Student: The target is an RNase A-like domain-containing protein from Enterobacter, possibly just one domain of it: MRTRLTNRPTLSGSSTFYNRHIAEDAISRALKFNASYIRNWAKTARSGSKLNIDFFAGKEIGFGIESATGPIIKSHKLRVVLELQFYNNKPYYVLTAFPVLR

The starting binder is a nanobody: QVQLQESGGGLVQAGDSLRLSCAASGRTSSIVLMGWFRQAPGKEREFVAGILTKTGNTHYADFVKGRFTISRDNVKNTVYLQMNSLKPEDTAVYYCAAKRLSYGYSDGGSLDYWGQGTQVTVSS

Backbone model:
């Protein structure tokens, strides 16, 4: 199952993607899968609004930890955070993205 | 605030071994993960191996297949990568990197500190 848009709270942890290609591919897939929702959000939200997208990438994309003494957790999911800049119909931007561990 | 210095790179023949070192200095108390990435000519930087600084638990990229071992000197804040059975495909600049523990996912999905890199060249 692919996780779409989420109201999930911000996760704690330190994580990394394995490389830039994996990160860019996962982000692109997350955005394409959610394209209709993102378009509606961009039309209705105020400038400066943020949208969190949690997405199951379908493969291992990175890893991280949730505490200094906890286990290494391999990740198959990411969060993409978009920011809407409402001016002259400018598109949204990817503010940040990272592997999520739960 | 954290400086990472790699050493140990060089030119070797296929099948040879090398040991890379990475010394961390500065404000290292918040570092929870250290590891190695590599960048071959014309390719993107990619994960090789990582080690947790508190527990010593390790994680390796699939291509390593037991040929490389990451370890840490608990006293010196130094991480090592023992590379055995080297192949020409392992030719790359090897970078040491580190990540600090933070509330939330700071700086997105990348490491916080990076070394300058050390060249490893494996001839056939």
């Amino acid at each position: 199952m692919r996780t779409r848009l989420t109201n999930r709270p911000t996760l704690s942890g330190s994580s990394t993607f394995y490389n830039r290609h994996i990160a860019e591919d996962a982000i692109s897939r997350a955005l394409k899968f959610n394209a209709s929702y993102i378009r509606n959000w961009a039309k209705t939200a105020r400038s400066g609004s943020k949208l969190n997208i949690d997405f199951f990438a379908g493969k291992e994309i990175g890893f991280g930890i949730e505490s200094a003494t906890g286990p290494i957790i391999k990740s198959h999911k990411l969060r993409v955070v978009l920011e809407l800049q409402f001016y002259n119909n400018k598109p949204y931007y990817v503010l940040t993205a990272f592997p999520v561990l739960r | 605030q954290v400086q990472l210095q790699e050493s140990g790179g060089g030119l070797v023949q296929a099948g040879d071994s090398l040991r890379l070192s990475c010394a961390a200095s500065g404000r290292t108390s918040s570092i929870v993960l250290m590891g190695w990435f590599r960048q071959a000519p014309g390719k993107e930087r990619e994960f090789v191996a990582g080690i947790l600084t508190k527990t010593g638990n390790t994680h390796y990229a699939d291509f390593v297949k037991g040929r490389f071992t990451i370890s840490r000197d608990n006293v010196k804040n130094t991480v090592y990568l023992q590379m055995n059975s080297l192949k020409p495909e392992d030719t790359a600049v090897y970078y040491c990197a580190a990540k600090r523990l933070s509330y939330g996912y700071s700086d997105g999905g990348s490491l916080d500190y990076w070394g300058q890199g050390t060249q490893v060249t494996v001839s056939s």

Where do they meet?

Tutor: The nanobody's CDR3 loop runs along the target's strand from Ser14 to Phe17. CDR1 and CDR2 rest against a patch around the target's Phe63, Ile65 and Ile72, while framework residues reach its Tyr18, Arg20 and His21. Numbering is sequential along each chain, without an antibody scheme. All structures and binding changes here are computed, not measured.

Student: The first trial puts arginine in place of the binder's Tyr103, in CDR3. Which version binds more tightly?

Tutor: The arginine variant, by prediction, and it becomes the current lead. Tyrosine only grazes the target's Ser12, and arginine has no steady partner. A like-charge pairing of binder Glu44 with target Glu24 disappears, but the contacts give no clear explanation.

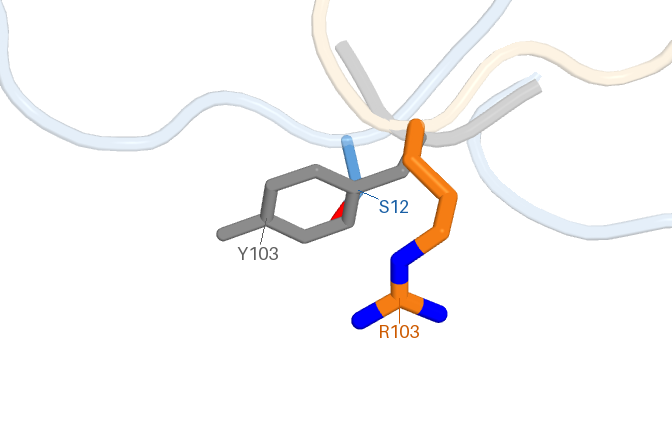
Arginine in place of Tyr103 near target Ser12, with the old side chain gray, the new orange and target residues blue. In every panel, a dashed line is a polar contact in that particular model; some don't hold up in repeat predictions, and the text doesn't count them.

Student: Is binding worse with histidine in place of Lys54 in CDR2 and aspartate in place of Tyr105 in CDR3?

Tutor: Yes, it is predicted to be far worse, with no reliable pose. In the current lead, Lys54 touches the target's Ala68, and Tyr105 lies against its Gly13, Ser15, Phe98 and Leu101. A small charged group may suit that partly greasy surface poorly, though either substitution could be responsible.

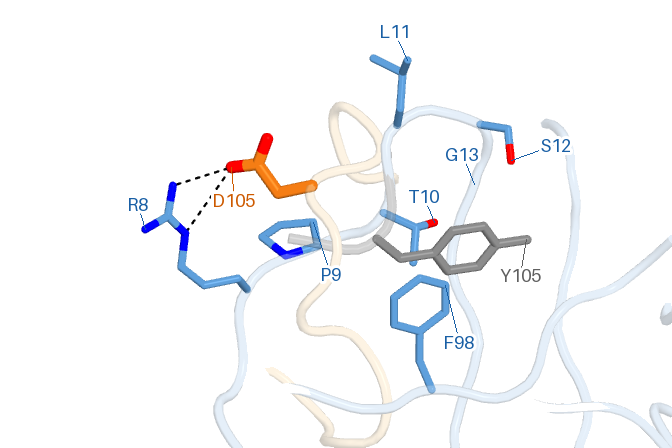
Aspartate in place of Tyr105, with target Arg8 through Gly13 and Phe98.

Student: Would phenylalanine in place of Gly108 and leucine in place of Gly109, both in CDR3, be a step backward?

Tutor: Yes, predicted binding worsens. Gly108 makes only faint contact, but Gly109 hydrogen-bonds through its backbone to the target's Thr16, Phe17 and Ala97. Those bonds vanish as Phe108 meets the target's Phe17 and Ala23, and Leu109 its Asn19 and Arg20. The bulk probably displaces the loop.

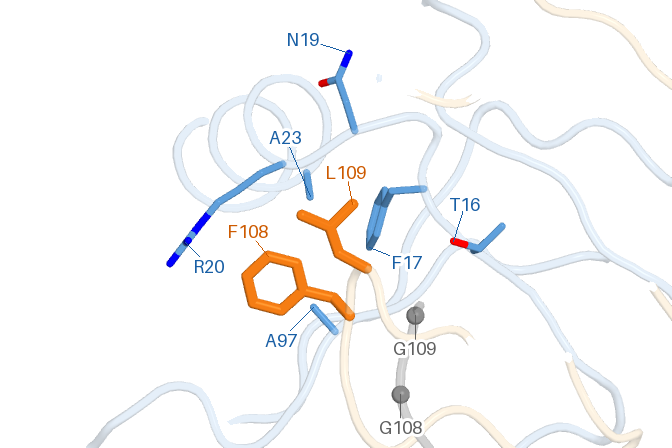
Phenylalanine and leucine in place of Gly108 and Gly109, the old binder overlaid on the new pose, near target Phe17, Asn19, Arg20 and Ala23.

Student: With glutamine in place of Leu101 and alanine in place of Gly104 in CDR3, which binds better, variant or current lead?

Tutor: The current lead, by a wide predicted margin; the variant finds no dependable pose. Binder Leu101 sits against the target's Gly13 and Ser67, while Gly104 skims Leu11 through Gly13. Losing leucine's nonpolar surface may matter, but the substitutions aren't separated.

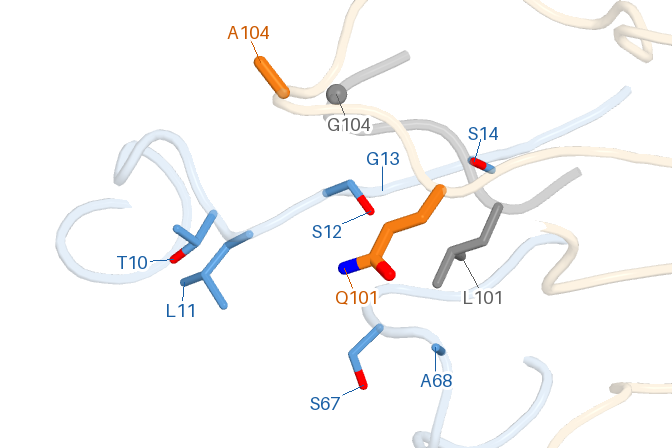
Glutamine and alanine in place of Leu101 and Gly104, with target Thr10 through Ser14, Ser67 and Ala68.

Student: Is it a poorer binder with asparagine in place of CDR3's Lys99?

Tutor: Yes, far poorer in the model, and its placement becomes uncertain. Lysine lies against the target's Ser14 and Ser15. With no salt bridge to the target evident, I infer that its long side chain provides reach that asparagine lacks.

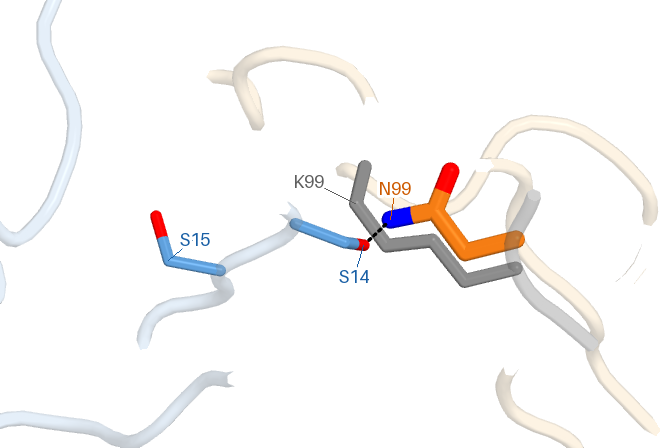
Asparagine in place of Lys99, beside target Ser14 and Ser15.

Student: Would lysine in place of both Thr55 in CDR2 and Gly109 in CDR3 set it back?

Tutor: Yes, predicted binding falls sharply, with no convincing pose. Thr55 normally touches the target's Thr69. A long side chain at 109 may crowd the backbone's approach to the target strand, although Lys55 could contribute too.

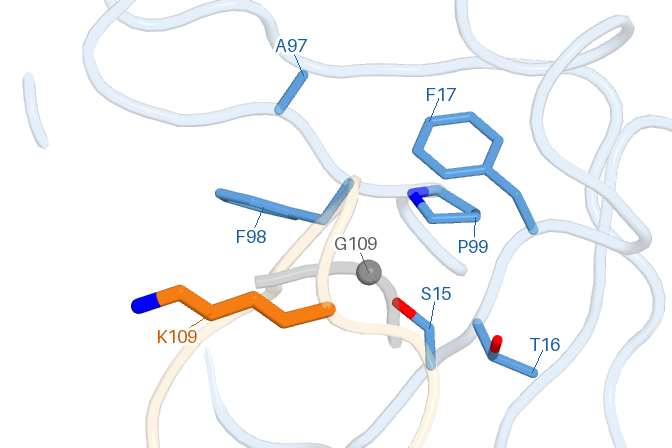
Lysine in place of Gly109, overlaid on the earlier pose, with target Ser15 through Phe17 and Ala97 through Pro99.

Student: How does threonine in place of Ser102, with glycine in place of Ser110, both in CDR3, compare?

Tutor: The current lead is predicted to bind much more tightly. Thr102 keeps serine's backbone hydrogen bond to target Ser14 but loses the one to Gly13. Position 110 goes from light contact to a backbone bond with target Thr16, while binder Gly109 loses its bond to Phe17. The loop may be shifting along the strand.

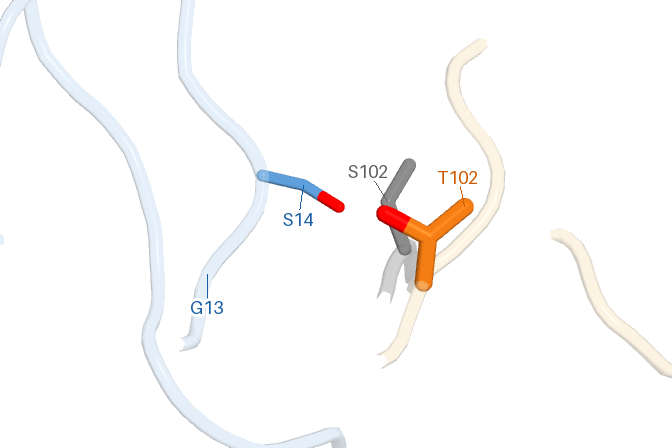
Threonine in place of Ser102, beside target Gly13 and Ser14.

Student: Does binding suffer with isoleucine in place of CDR1's Leu33 and glutamate in place of CDR3's Gly104?

Tutor: No, it is predicted to be about the same, so the current lead stays. Isoleucine keeps leucine's contact with target Phe63 and adds Ile65, while glutamate reaches target Thr10. Both seem tolerated, unless their effects cancel.

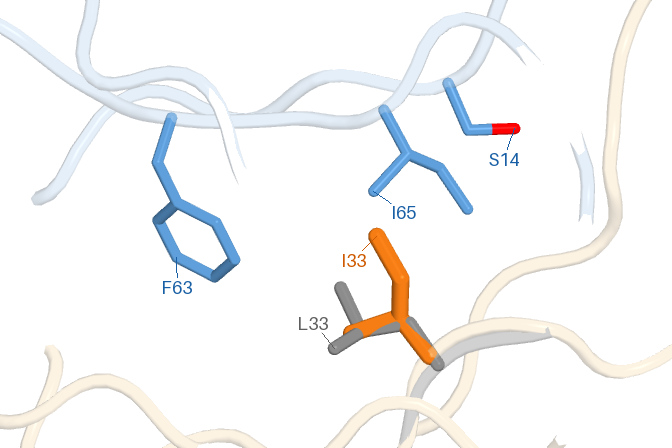
Isoleucine in place of Leu33, with target Ser14, Phe63 and Ile65.

Student: Would valine in place of Leu101 and leucine in place of Gly109 be a step backward?

Tutor: Yes, computed binding weakens. The shorter valine gives up the target's Gly13 and Ser67, only brushing Ser12 and Ser14. Leu109 leans on the target's Phe17 and Ala23, again without glycine's backbone bonds. New contacts from binder Tyr105 and Ser106 apparently don't compensate.

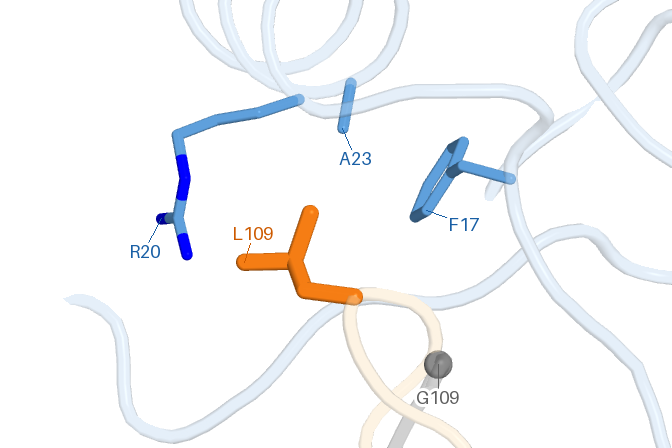
Leucine in place of Gly109, the old binder overlaid on the new pose, with target Phe17, Arg20 and Ala23.

Student: Which is tighter, the current lead or a variant with asparagine in place of Ser102 and glycine in place of Ser110?

Tutor: The current lead, the model says. Like threonine, asparagine keeps the backbone bond to target Ser14 and drops Gly13. Position 110 still makes only slight contact, but binder Gly109 loses its bonds to the target's Phe17 and Ala97, again suggesting a disturbed loop.

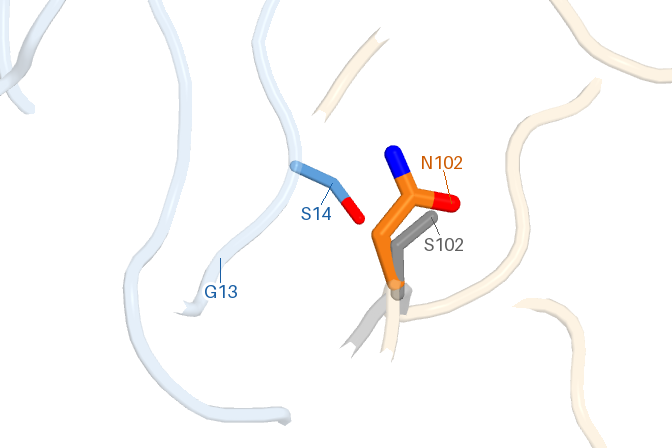
Asparagine in place of Ser102, beside target Gly13 and Ser14.

Student: Is binding worse with arginine in place of Gly104 and serine in place of Gly108?

Tutor: No, it is predicted to be better, and both substitutions enter the current lead. Like the glycines, neither touches much: Arg104 skims the target's Pro9 and Thr10, and Ser108 its Thr96 and Ala97. However, binder Asp107 gains hydrogen bonds to the target's Ser15 and Thr96, while Gly109 loses Ala97. The benefit may come indirectly, from repositioning Asp107.

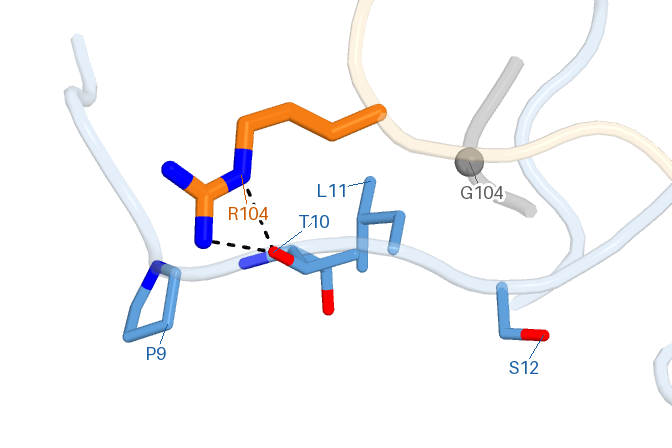
Arginine in place of Gly104, with target Pro9 through Ser12.

Student: Would serine in place of Asn57 in CDR2 and proline in place of Ser102 lose ground?

Tutor: No, the pair is a predicted step forward and is carried into the current lead. Position 57 only grazes target Ile72 either way. Proline trades serine's backbone bonds for close contact with the target's Leu11, Gly13 and Ser14, so those bonds seem dispensable. Binder Asp107 also loses its bond to target Ser15's side chain. Proline's ring may stiffen the loop usefully, though its contribution isn't isolated.

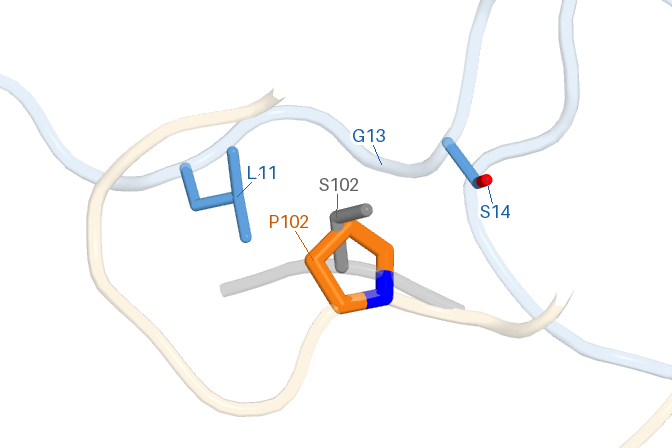
Proline in place of Ser102, with target Leu11, Gly13 and Ser14.

Student: With serine in place of CDR3's Asp107, which version binds more tightly?

Tutor: The current lead, by far, in the prediction. Aspartate hydrogen-bonds to the target's Ser15 backbone and rests on Phe98. Serine loses both, keeping only the backbone bond to Thr96, and binder Pro102 leaves target Leu11. Serine is probably too short to anchor the loop as the carboxylate does.

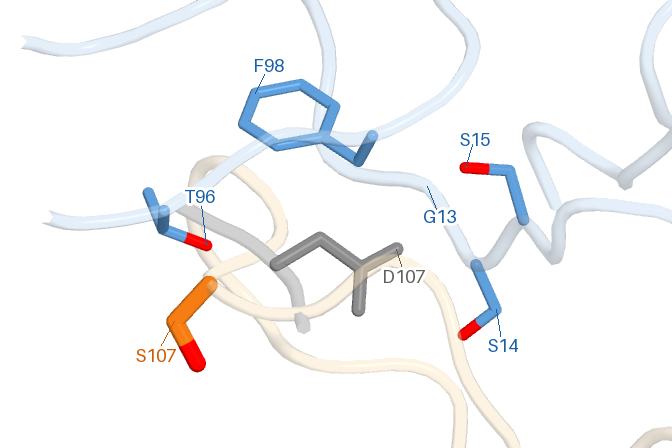
Serine in place of Asp107, with target Gly13 through Ser15, Thr96 and Phe98.

Student: Is it a worse binder with alanine in place of CDR1's Val32?

Tutor: Yes, much worse by prediction. Valine fits against the target's Ile65 and Ala68, whereas alanine hardly reaches Ile65. Binder Leu101 picks up that contact, but Pro102 and Asp107 lose theirs with target Leu11 and Phe98. Underfilling this hydrophobic spot may unsettle CDR3 too.

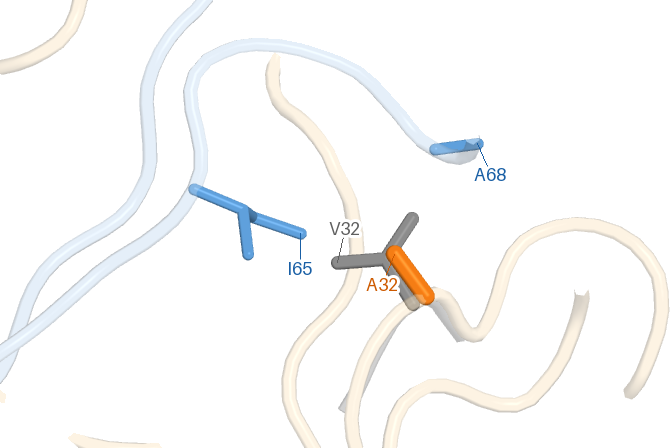
Alanine in place of Val32, beside target Ile65 and Ala68.

Student: Would serine in place of Asp107, together with glycine in place of Ser110, be a step backward?

Tutor: Yes, a large predicted one. Ser107 touches target Phe98 but lacks the bonds to Ser15 and Thr96. Gly110 gains a backbone bond to target Ser15, yet binder Lys99 loses contact there and Gly109 loses Thr16. The new bond seems no substitute for aspartate.

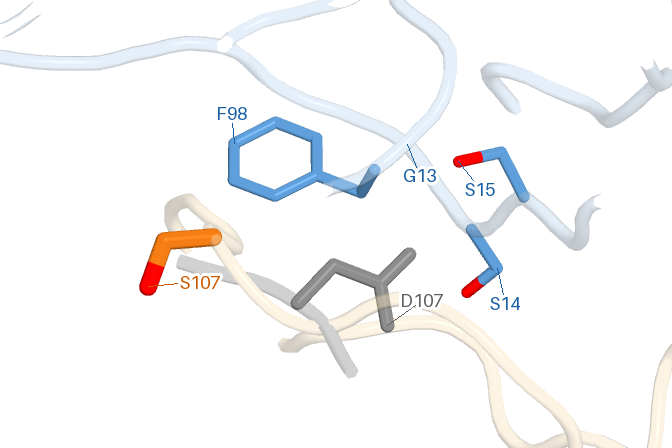
Serine in place of Asp107, with target Gly13 through Ser15 and Phe98.

Student: And which wins with threonine in place of CDR1's Ile31 alongside serine in place of Asp107?

Tutor: The current lead is expected to bind far better. Neither residue at 31 has a steady target contact, and Ser107 again touches Phe98 without bonding to Ser15 or Thr96. Since serine alone gives a large predicted loss, it is the likely cause.

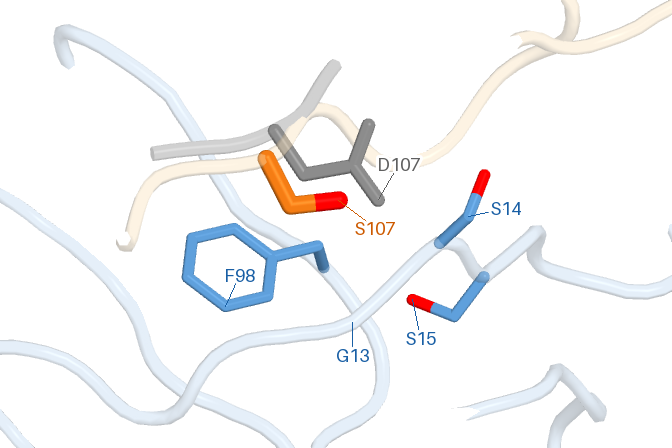
Serine in place of Asp107, near target Gly13, Ser14, Ser15 and Phe98.

Student: Is binding weaker with glycine in place of Ser110 and phenylalanine in place of Leu111 in CDR3?

Tutor: Yes, it is modelled as weaker. Phenylalanine contacts target Thr16 as leucine does, and position 110 still just brushes Ser15 and Thr16. Binder Pro102 loses target Leu11, but the contacts otherwise explain little.

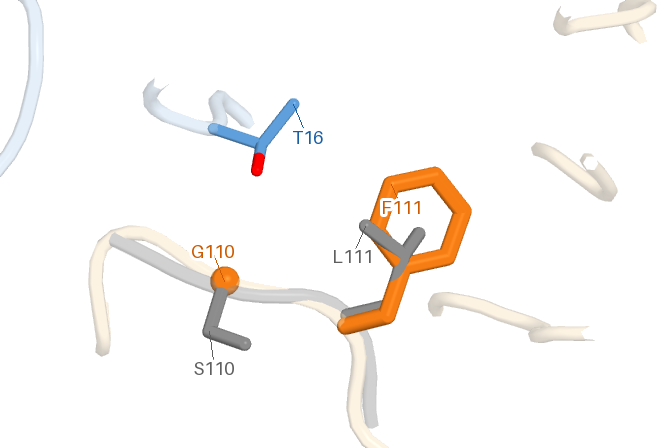
Glycine and phenylalanine in place of Ser110 and Leu111, beside target Thr16.

Student: Would valine in place of Leu33 be a setback?

Tutor: Yes, predicted binding drops steeply, leaving no trustworthy pose. Leucine and isoleucine both reach the target's Phe63; valine, one carbon smaller, may fall short.

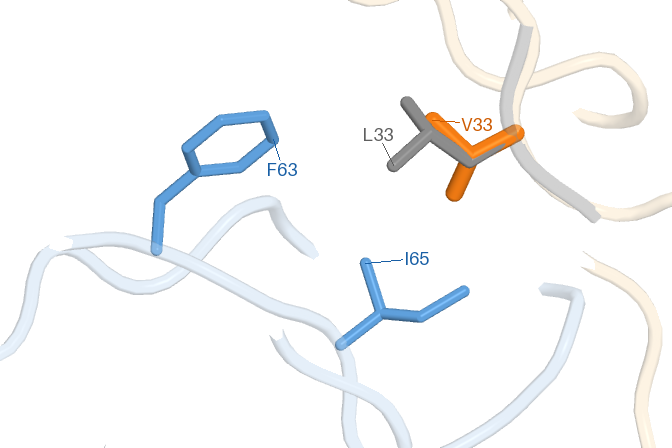
Valine in place of Leu33, overlaid on the earlier pose, with target Phe63 and Ile65.

Student: Which design is best overall?

Tutor: The one carrying Ser57, Pro102, Arg103, Arg104 and Ser108. It has a confidently modelled interface and is predicted to bind far better than the start: QVQLQESGGGLVQAGDSLRLSCAASGRTSSIVLMGWFRQAPGKEREFVAGILTKTGSTHYADFVKGRFTISRDNVKNTVYLQMNSLKPEDTAVYYCAAKRLPRRYSDSGSLDYWGQGTQVTVSS

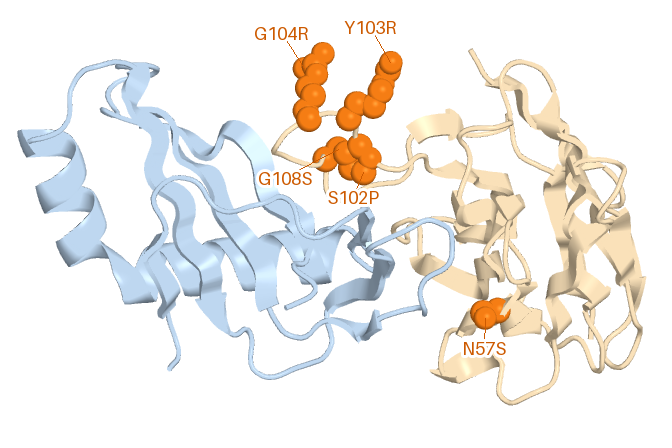
The final complex, target pale blue and binder pale orange, with side chains that differ from the start as orange spheres.

Student: What does this target want from a binder?

Tutor: The predictions favor a CDR3 lying close along the target's Ser14 to Phe17. On the binder, that means long Lys99, nonpolar Leu101, Asp107 to accept a hydrogen bond from the target backbone, and glycine at 109. Pro102 and small Ser108 fit well, though each arrives with another substitution.

They also favor a well-filled hydrophobic patch: valine at binder position 32 against target Ile65 and Ala68, and leucine or perhaps isoleucine at 33 against Phe63. Binder Glu44, Phe47, Leu52 and His59 support the interface but go untested.

The predictions argue against shortening binder residues 32, 33, 99 or 107. Bulk at 109 and glycine at 110 also look unfavorable, although both appear only in paired substitutions.